The lysine that carries biotin in this protein family, together with the methionine just before it, marked the site examined here. The target was the biotin carboxyl carrier protein of acetyl-CoA carboxylase from Spirochaetota, and the binder was a 70-residue minibinder with two helices. All structures and changes in binding described below came from calculation, and none was measured.

Target sequence: MKDINITELLESMKKNDISEVIIKEGNKAYEFRRGGFKNPAPVATSAVAAPVAGLAPVISSSPVSASAPAASTDASPVAANNYYEVKSPLVGSFYSSPKPGSPAFVEVGQKVTKGQKLCLVEAMKNFNEIDSEVDGVIKEILCKDGDLVEFGKVIFKIEQK

Starting binder: SNSPAAKMARFVRGMIQLLKFMPEDMKKAYAELRSLGLSGGELRRRKRRTKAAYHAQFRVQARKIFRRVN

In the starting model, binder helix 1 ran past target Ile4, Leu9, Tyr30 and Phe32 toward that pair, Met124 and Lys125. Binder helix 2 reached from target Val91 and Phe151 past Ile18 to Glu25. Each step edited the running best, initially the starting binder, and was compared with it.

## Step 1: L19V

The L19V edit in helix 1 made the predicted affinity much lower. Binder Leu19 had rested against target Ser12, Met13 and Asn16, with a backbone hydrogen bond to Asn16. The variant could not be placed reliably, so its contacts were unknown. Valine is shorter, branches next to the backbone and suits helices less well, any of which might have mattered. The edit was dropped.

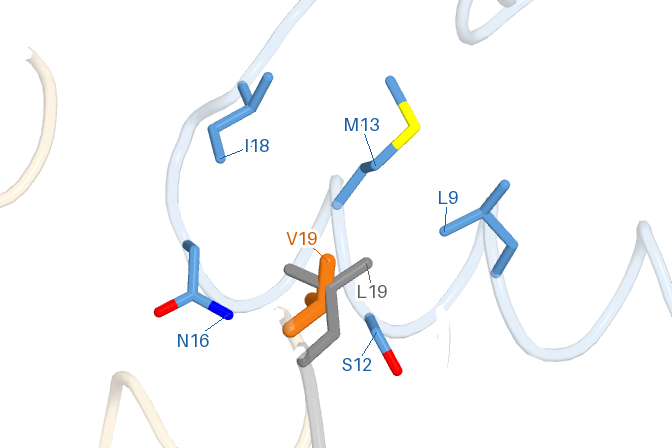
L19V near target Ser12, Met13 and Asn16, with the old side chain gray, the new one orange and target residues blue. The close-ups each come from a single predicted structure, whose polar contacts are dashed; the text follows the consensus of the predictions, so the two can differ.

## Step 2: I16H

I16H, also in helix 1, was disfavored by the calculation and not retained. Binder Ile16 had touched target Glu8 and Leu9. Histidine stayed against Glu8 and hydrogen-bonded to target Ser12 but left Leu9, suggesting that the polar bond did not repay the lost hydrophobic contact.

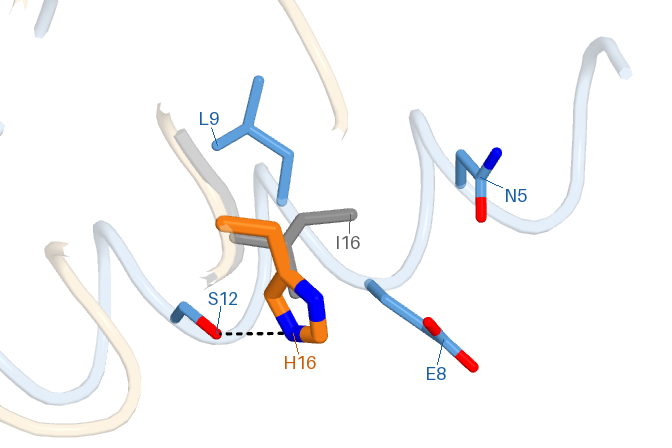
I16H with target Glu8, Leu9 and Ser12.

## Step 3: F11H

The predicted effect of F11H in helix 1 was strongly negative. Binder Phe11 had lain across Ile23, Tyr30 and Phe32 on the target's strands, whereas histidine reached only Tyr30. Nearby, binder Met15 shifted from target Val21 to Phe32, and binder Ala9 left target Ile4. A smaller, polar ring probably covered this hydrophobic surface poorly. Phenylalanine stayed.

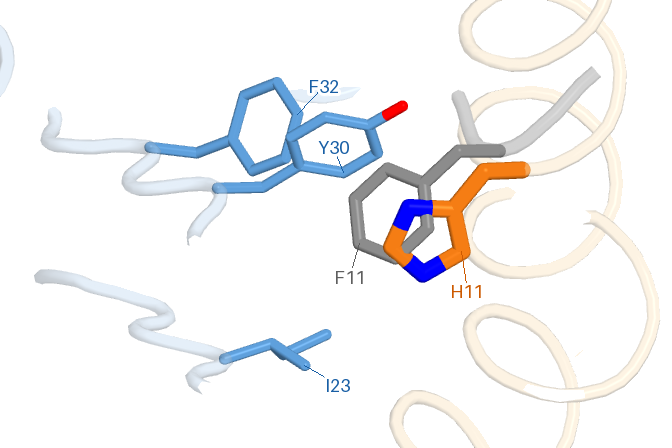
F11H with target Ile23, Tyr30 and Phe32.

## Step 4: A56V

With A56V in helix 2, predicted affinity was essentially unchanged. Binder Ala56 had touched target Phe151, while valine found no lasting partner, and binder Gln61 came against target Asn126. The Phe151 contact therefore seemed to contribute little or to be easily offset. The running best remained the starting binder.

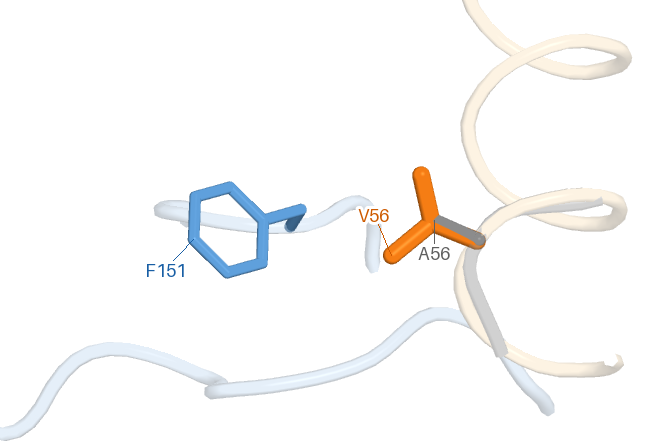
A56V beside target Phe151.

## Step 5: A5P

A5P, at the start of helix 1, was computed to be neutral and was not adopted. Alanine and proline both merely grazed target Ile4, although binder Ala9 lost its contact with that residue. Proline is often tolerated in a helix's first turn, which may explain why it cost nothing apparent.

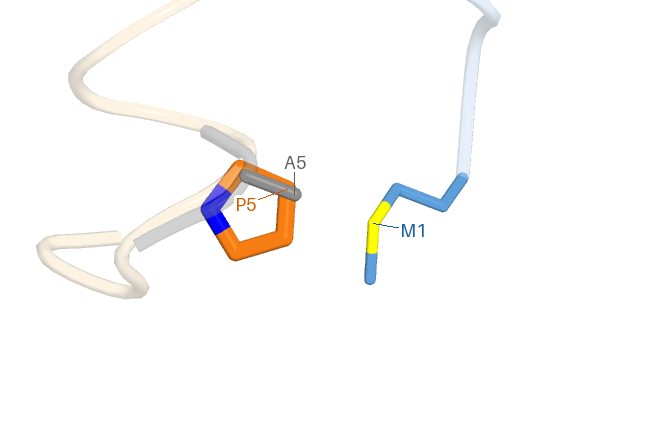
A5P with target Met1.

## Step 6: R67E

R67E, near the end of helix 2, was strongly disfavored by the calculation. Binder Arg67 had formed a salt bridge with target Glu25, and glutamate put a like charge there instead. Binder Arg63 also lost its salt bridge to Glu25. The reversal thus appeared to undo the whole charge pairing around this acidic residue, and it was discarded.

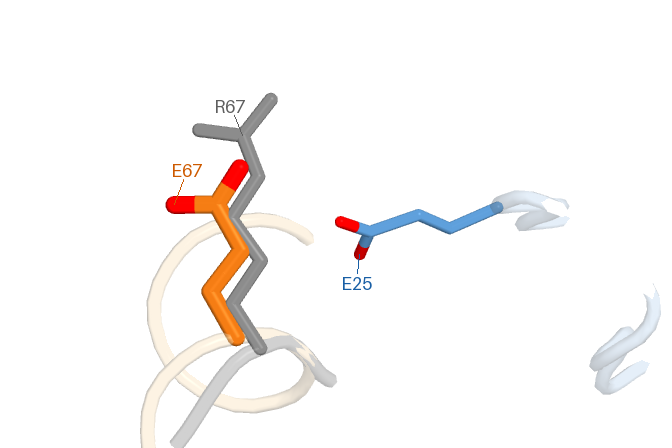
R67E beside target Glu25.

## Step 7: P4A, F66W and N70R

Together, P4A near the N terminus, F66W in helix 2 and N70R at the C terminus gave a lower predicted affinity. Binder Phe66 had contacted target Ile23, Glu25, Lys28, Ala29 and Tyr30. Tryptophan added a hydrogen bond to Glu25 but gave up Lys28 and Ala29. Binder Pro4 had brushed Tyr30 and binder Asn70 had touched Lys28, whereas neither replacement held a stable contact. Binder Phe11 also lost target Tyr30. A looser fit along these strands was a plausible cause, but no single edit could be blamed, and none was kept.

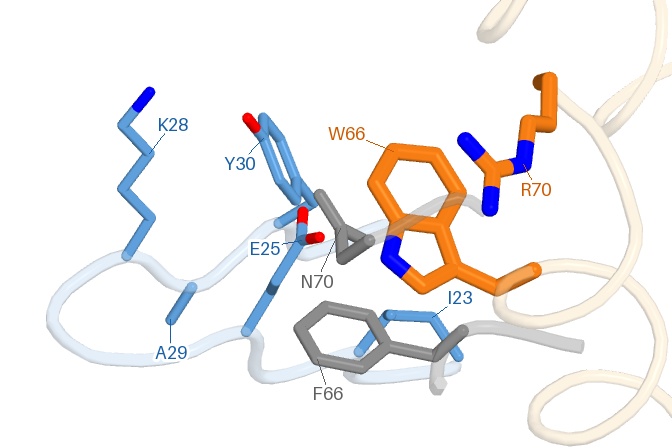
F66W and N70R with target Ile23, Glu25, Lys28, Ala29 and Tyr30.

## Step 8: F11H, I16T and A53V

F11H and I16T in helix 1, combined with A53V in helix 2, were computed to be highly unfavorable and were set aside. No dependable binding arrangement emerged. The original residues had covered the target's aromatic strand patch, Leu9, and Val91 with Phe151, respectively. F11H alone had carried a large predicted penalty and might have sufficed here, leaving the other edits' effects unresolved.

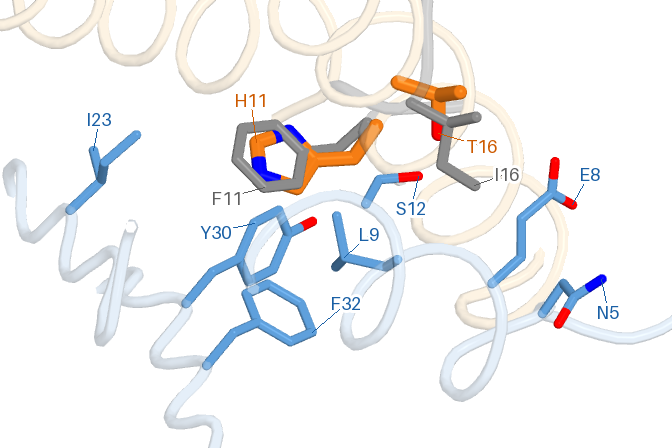
F11H and I16T, with the variant laid onto the earlier design's pose, near target Leu9, Ile23, Tyr30 and Phe32.

## Step 9: L18F

Predicted affinity was lower after L18F in helix 1. Both side chains touched target Met124, which also gained contacts with binder Asp25 and Tyr54. However, binder Gln57 left target Val91, and binder Arg59 lost its hydrogen bond to the backbone of target Glu20. The larger ring may have displaced its neighbors, though the contacts gave no clear cause. Leucine was retained.

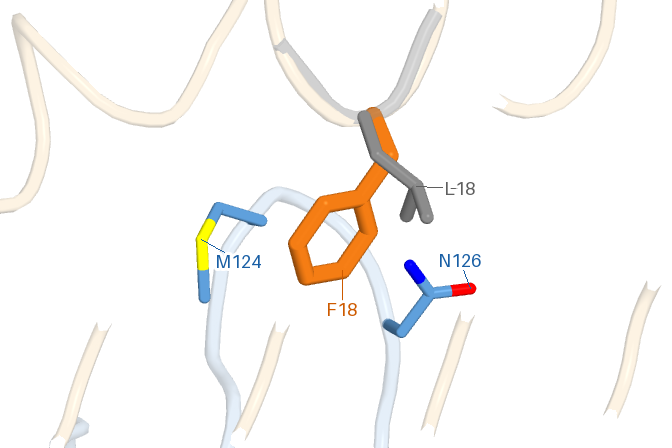
L18F with target Met124 and Asn126.

## Step 10: L19A, R49F and F66V

The calculation heavily disfavored L19A in helix 1 together with R49F and F66V in helix 2. The variant had no trustworthy placement on the target. The edits removed the leucine against target Met13, an arginine paired with target Glu150, and the ring against target Ile23 and Tyr30. Shortening binder Leu19 was a likely contributor given step 1, but the effects could not be separated. All were dropped.

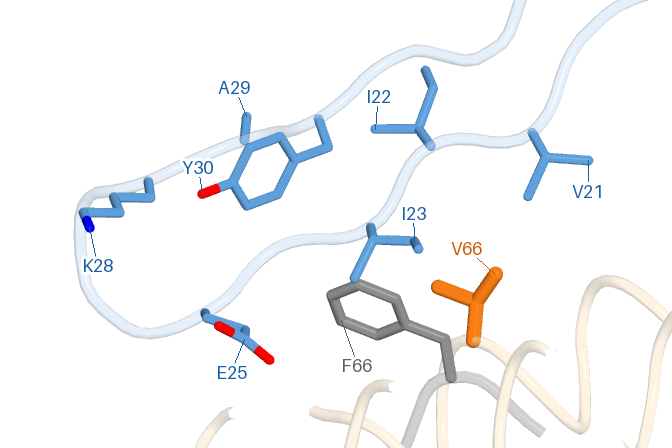
F66V with target Ile23, Glu25, Lys28 and Tyr30.

## Step 11: Y54L

Y54L in helix 2 had a positive predicted effect and entered the running best. Leucine touched target Val91, as tyrosine had. Binder Gln61 gained target Asn126, binder Ala53 left Val91, and binder Glu32 lost both its hydrogen bond to the backbone of target Leu148 and its proximity to the like-charged target Asp147. A compact aliphatic group may have fitted the Val91 loop better, although these mixed changes did not establish why.

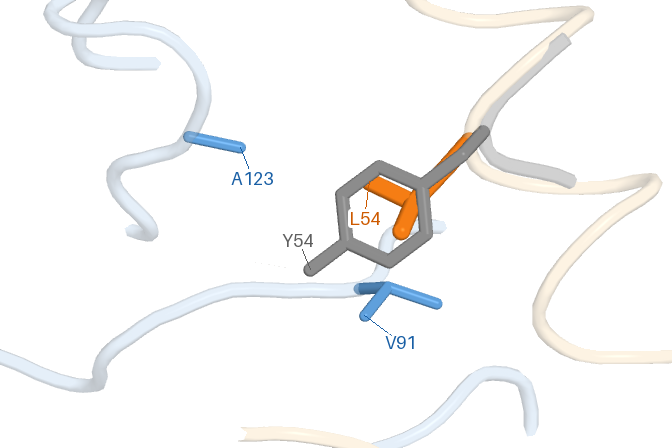
Y54L, with the old binder laid onto the new pose, near target Val91 and Ala123.

## Step 12: M15L

M15L in helix 1 left predicted affinity about the same. Binder Met15 had spanned target Leu9 and Val21, while leucine touched only Leu9. Either hydrophobic side chain seemed acceptable, and the running best kept methionine.

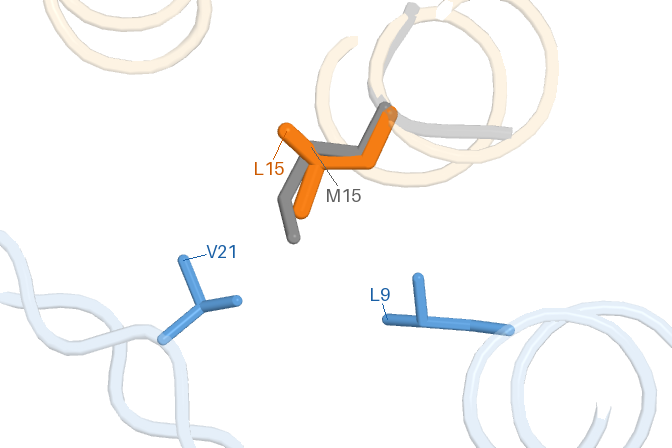
M15L with target Leu9 and Val21.

## Step 13: Q61F

Q61F in helix 2 was computed to be unfavorable and was not carried forward. Binder Gln61 had rested against target Asn126. Phenylalanine instead met target Ala123, Met124 and Asn128. Its broader contact brought no benefit, perhaps because a polar amide suited this asparagine-rich edge better.

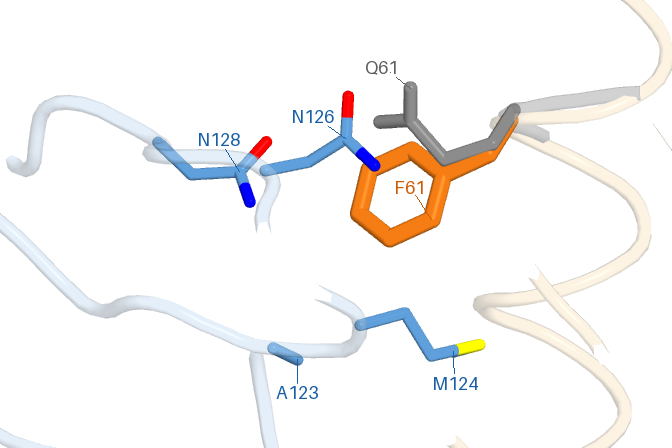
Q61F with target Ala123, Met124, Asn126 and Asn128.

## Step 14: H55L

For H55L in helix 2, predicted affinity was far lower. Binder His55 had hydrogen-bonded to the backbone of target Asn16 and touched Asp17 and Ile18. Leucine kept only Ile18, and other contacts slipped, including binder Lys51 against target Asp17. Histidine probably satisfied a backbone group at the end of the target's helix, which a hydrocarbon side chain cannot do. It remained in place.

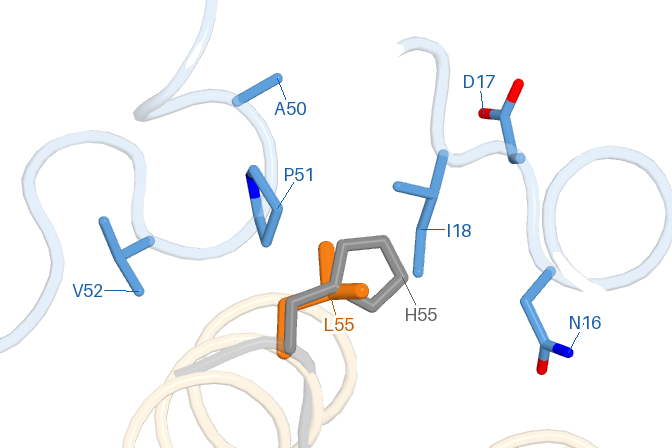
H55L with target Asn16, Asp17 and Ile18.

## Step 15: F58W

The predicted effect of F58W in helix 2 was negative, so it was left out. Both rings contacted target Ile18, Val21 and Met124, and the only loss was binder Lys51 resting against target Asp17. The contacts explained little, but tryptophan may have been too bulky for the space.

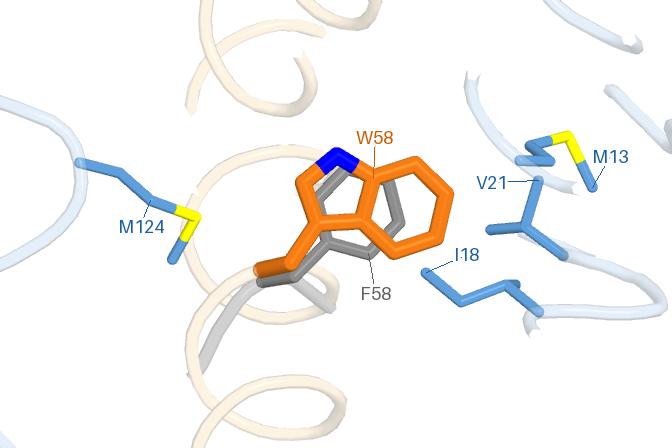
F58W with target Ile18, Val21 and Met124.

## Step 16: P23Q

The calculation favored P23Q in helix 1, and it joined Y54L in the running best. Binder Pro23 had simply touched target Asn16. Glutamine reached target Lys15 and made a backbone hydrogen bond to Asn16. Removing a mid-helix proline frees a backbone NH and can relieve distortion, which may have outweighed binder Met15 leaving target Leu9 and binder Arg59 losing its bond to target Glu20.

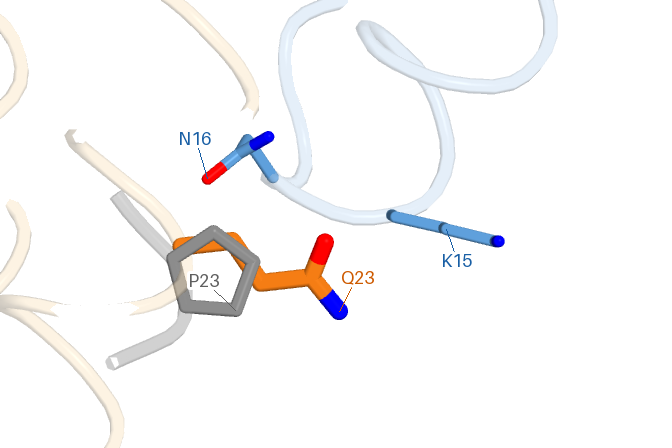
P23Q with target Lys15 and Asn16.

## Step 17: M15L, A29L and E32F

M15L, A29L and E32F, all in helix 1, together gave a higher predicted affinity and were carried forward. Binder Leu15 touched target Leu9 and Val21, where methionine had retained only Val21. Binder Leu29 extended alanine's contact with target Leu148 to Val91, and binder Phe32 replaced glutamate against Leu148. Binder Leu33 also reached target Glu150, and binder Ala53 replaced Thr50 against Val91. Because M15L alone had been neutral in an earlier background, better hydrophobic cover of Val91 and Leu148 was the likelier explanation, though no edit's share was established.

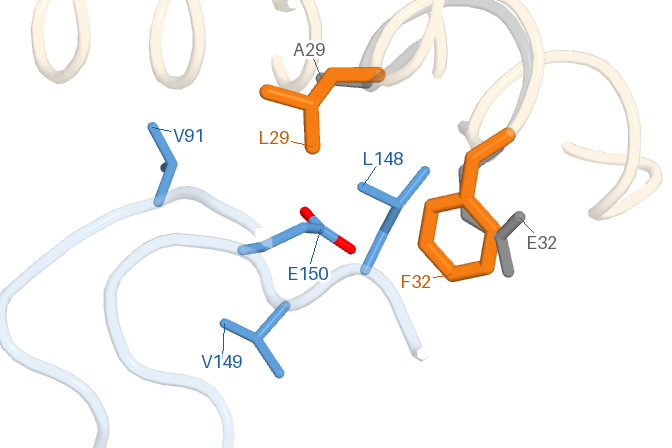
A29L and E32F with target Val91, Leu148 and Glu150.

## Step 18: L19I, K20R and M22Q

L19I, K20R and M22Q in helix 1 were jointly computed to be unfavorable and were not kept. Binder Ile19 held target Ser12 but lost Met13 and Asn16. Binder Arg20 only skimmed target Glu8, with which lysine had formed a salt bridge. Binder Gln22 kept target Met124 but lost Asn16 and Ile18, and binder Gln23 lost target Lys15 and Asn16. The binder seemed to loosen from the target's helix, although the responsible edit was not isolated.

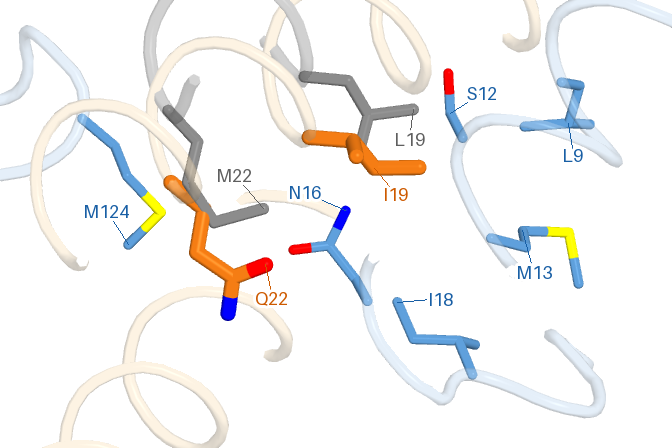
L19I and M22Q with target Ser12, Met13, Asn16, Ile18 and Met124.

## Overall best design

The best design came from step 17 and carried M15L, P23Q, A29L, E32F and Y54L. Its predicted affinity was much higher than that of the starting binder, and its interface was modelled with confidence.

Final binder: SNSPAAKMARFVRGLIQLLKFMQEDMKKLYAFLRSLGLSGGELRRRKRRTKAALHAQFRVQARKIFRRVN

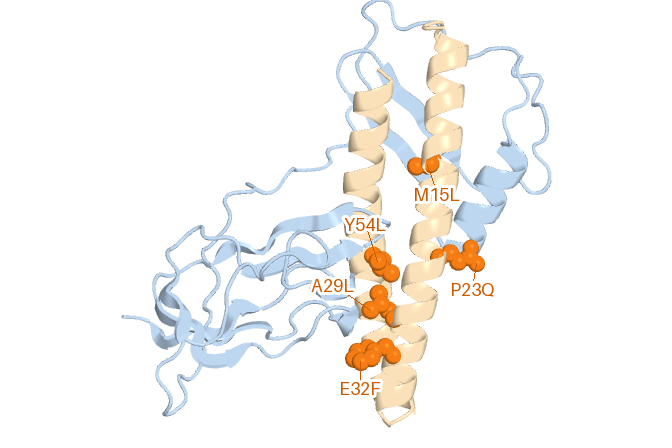
The final complex, with the target pale blue, the binder pale orange and side chains differing from the start as orange spheres.

## What the predictions favored

The predictions favored a hydrophobic core of well-matched shapes: binder Phe11 over target Ile23, Tyr30 and Phe32, binder Ile16 against target Leu9, and binder Leu19 against target Ser12 and Met13. Every variant replacing Leu19 was disfavored. Binder position 15 accepted methionine or leucine. Near target Val91 and Leu148, the calculation preferred binder Leu54 and, as part of a combined edit, binder Leu29 and Phe32.

Polar residues were favored at particular points: binder His55 at the backbone of target Asn16, binder Gln23 rather than proline nearby, binder Gln61 beside target Asn126, and binder Arg67, alongside Arg63, facing target Glu25.

The predictions argued against histidine at binder positions 11 and 16, a negative charge facing target Glu25, and loss of the hydrogen-bonding side chain at binder position 55. They also disfavored larger rings around target Met124, at binder positions 18, 58 and 61, even where contacts were preserved or extended.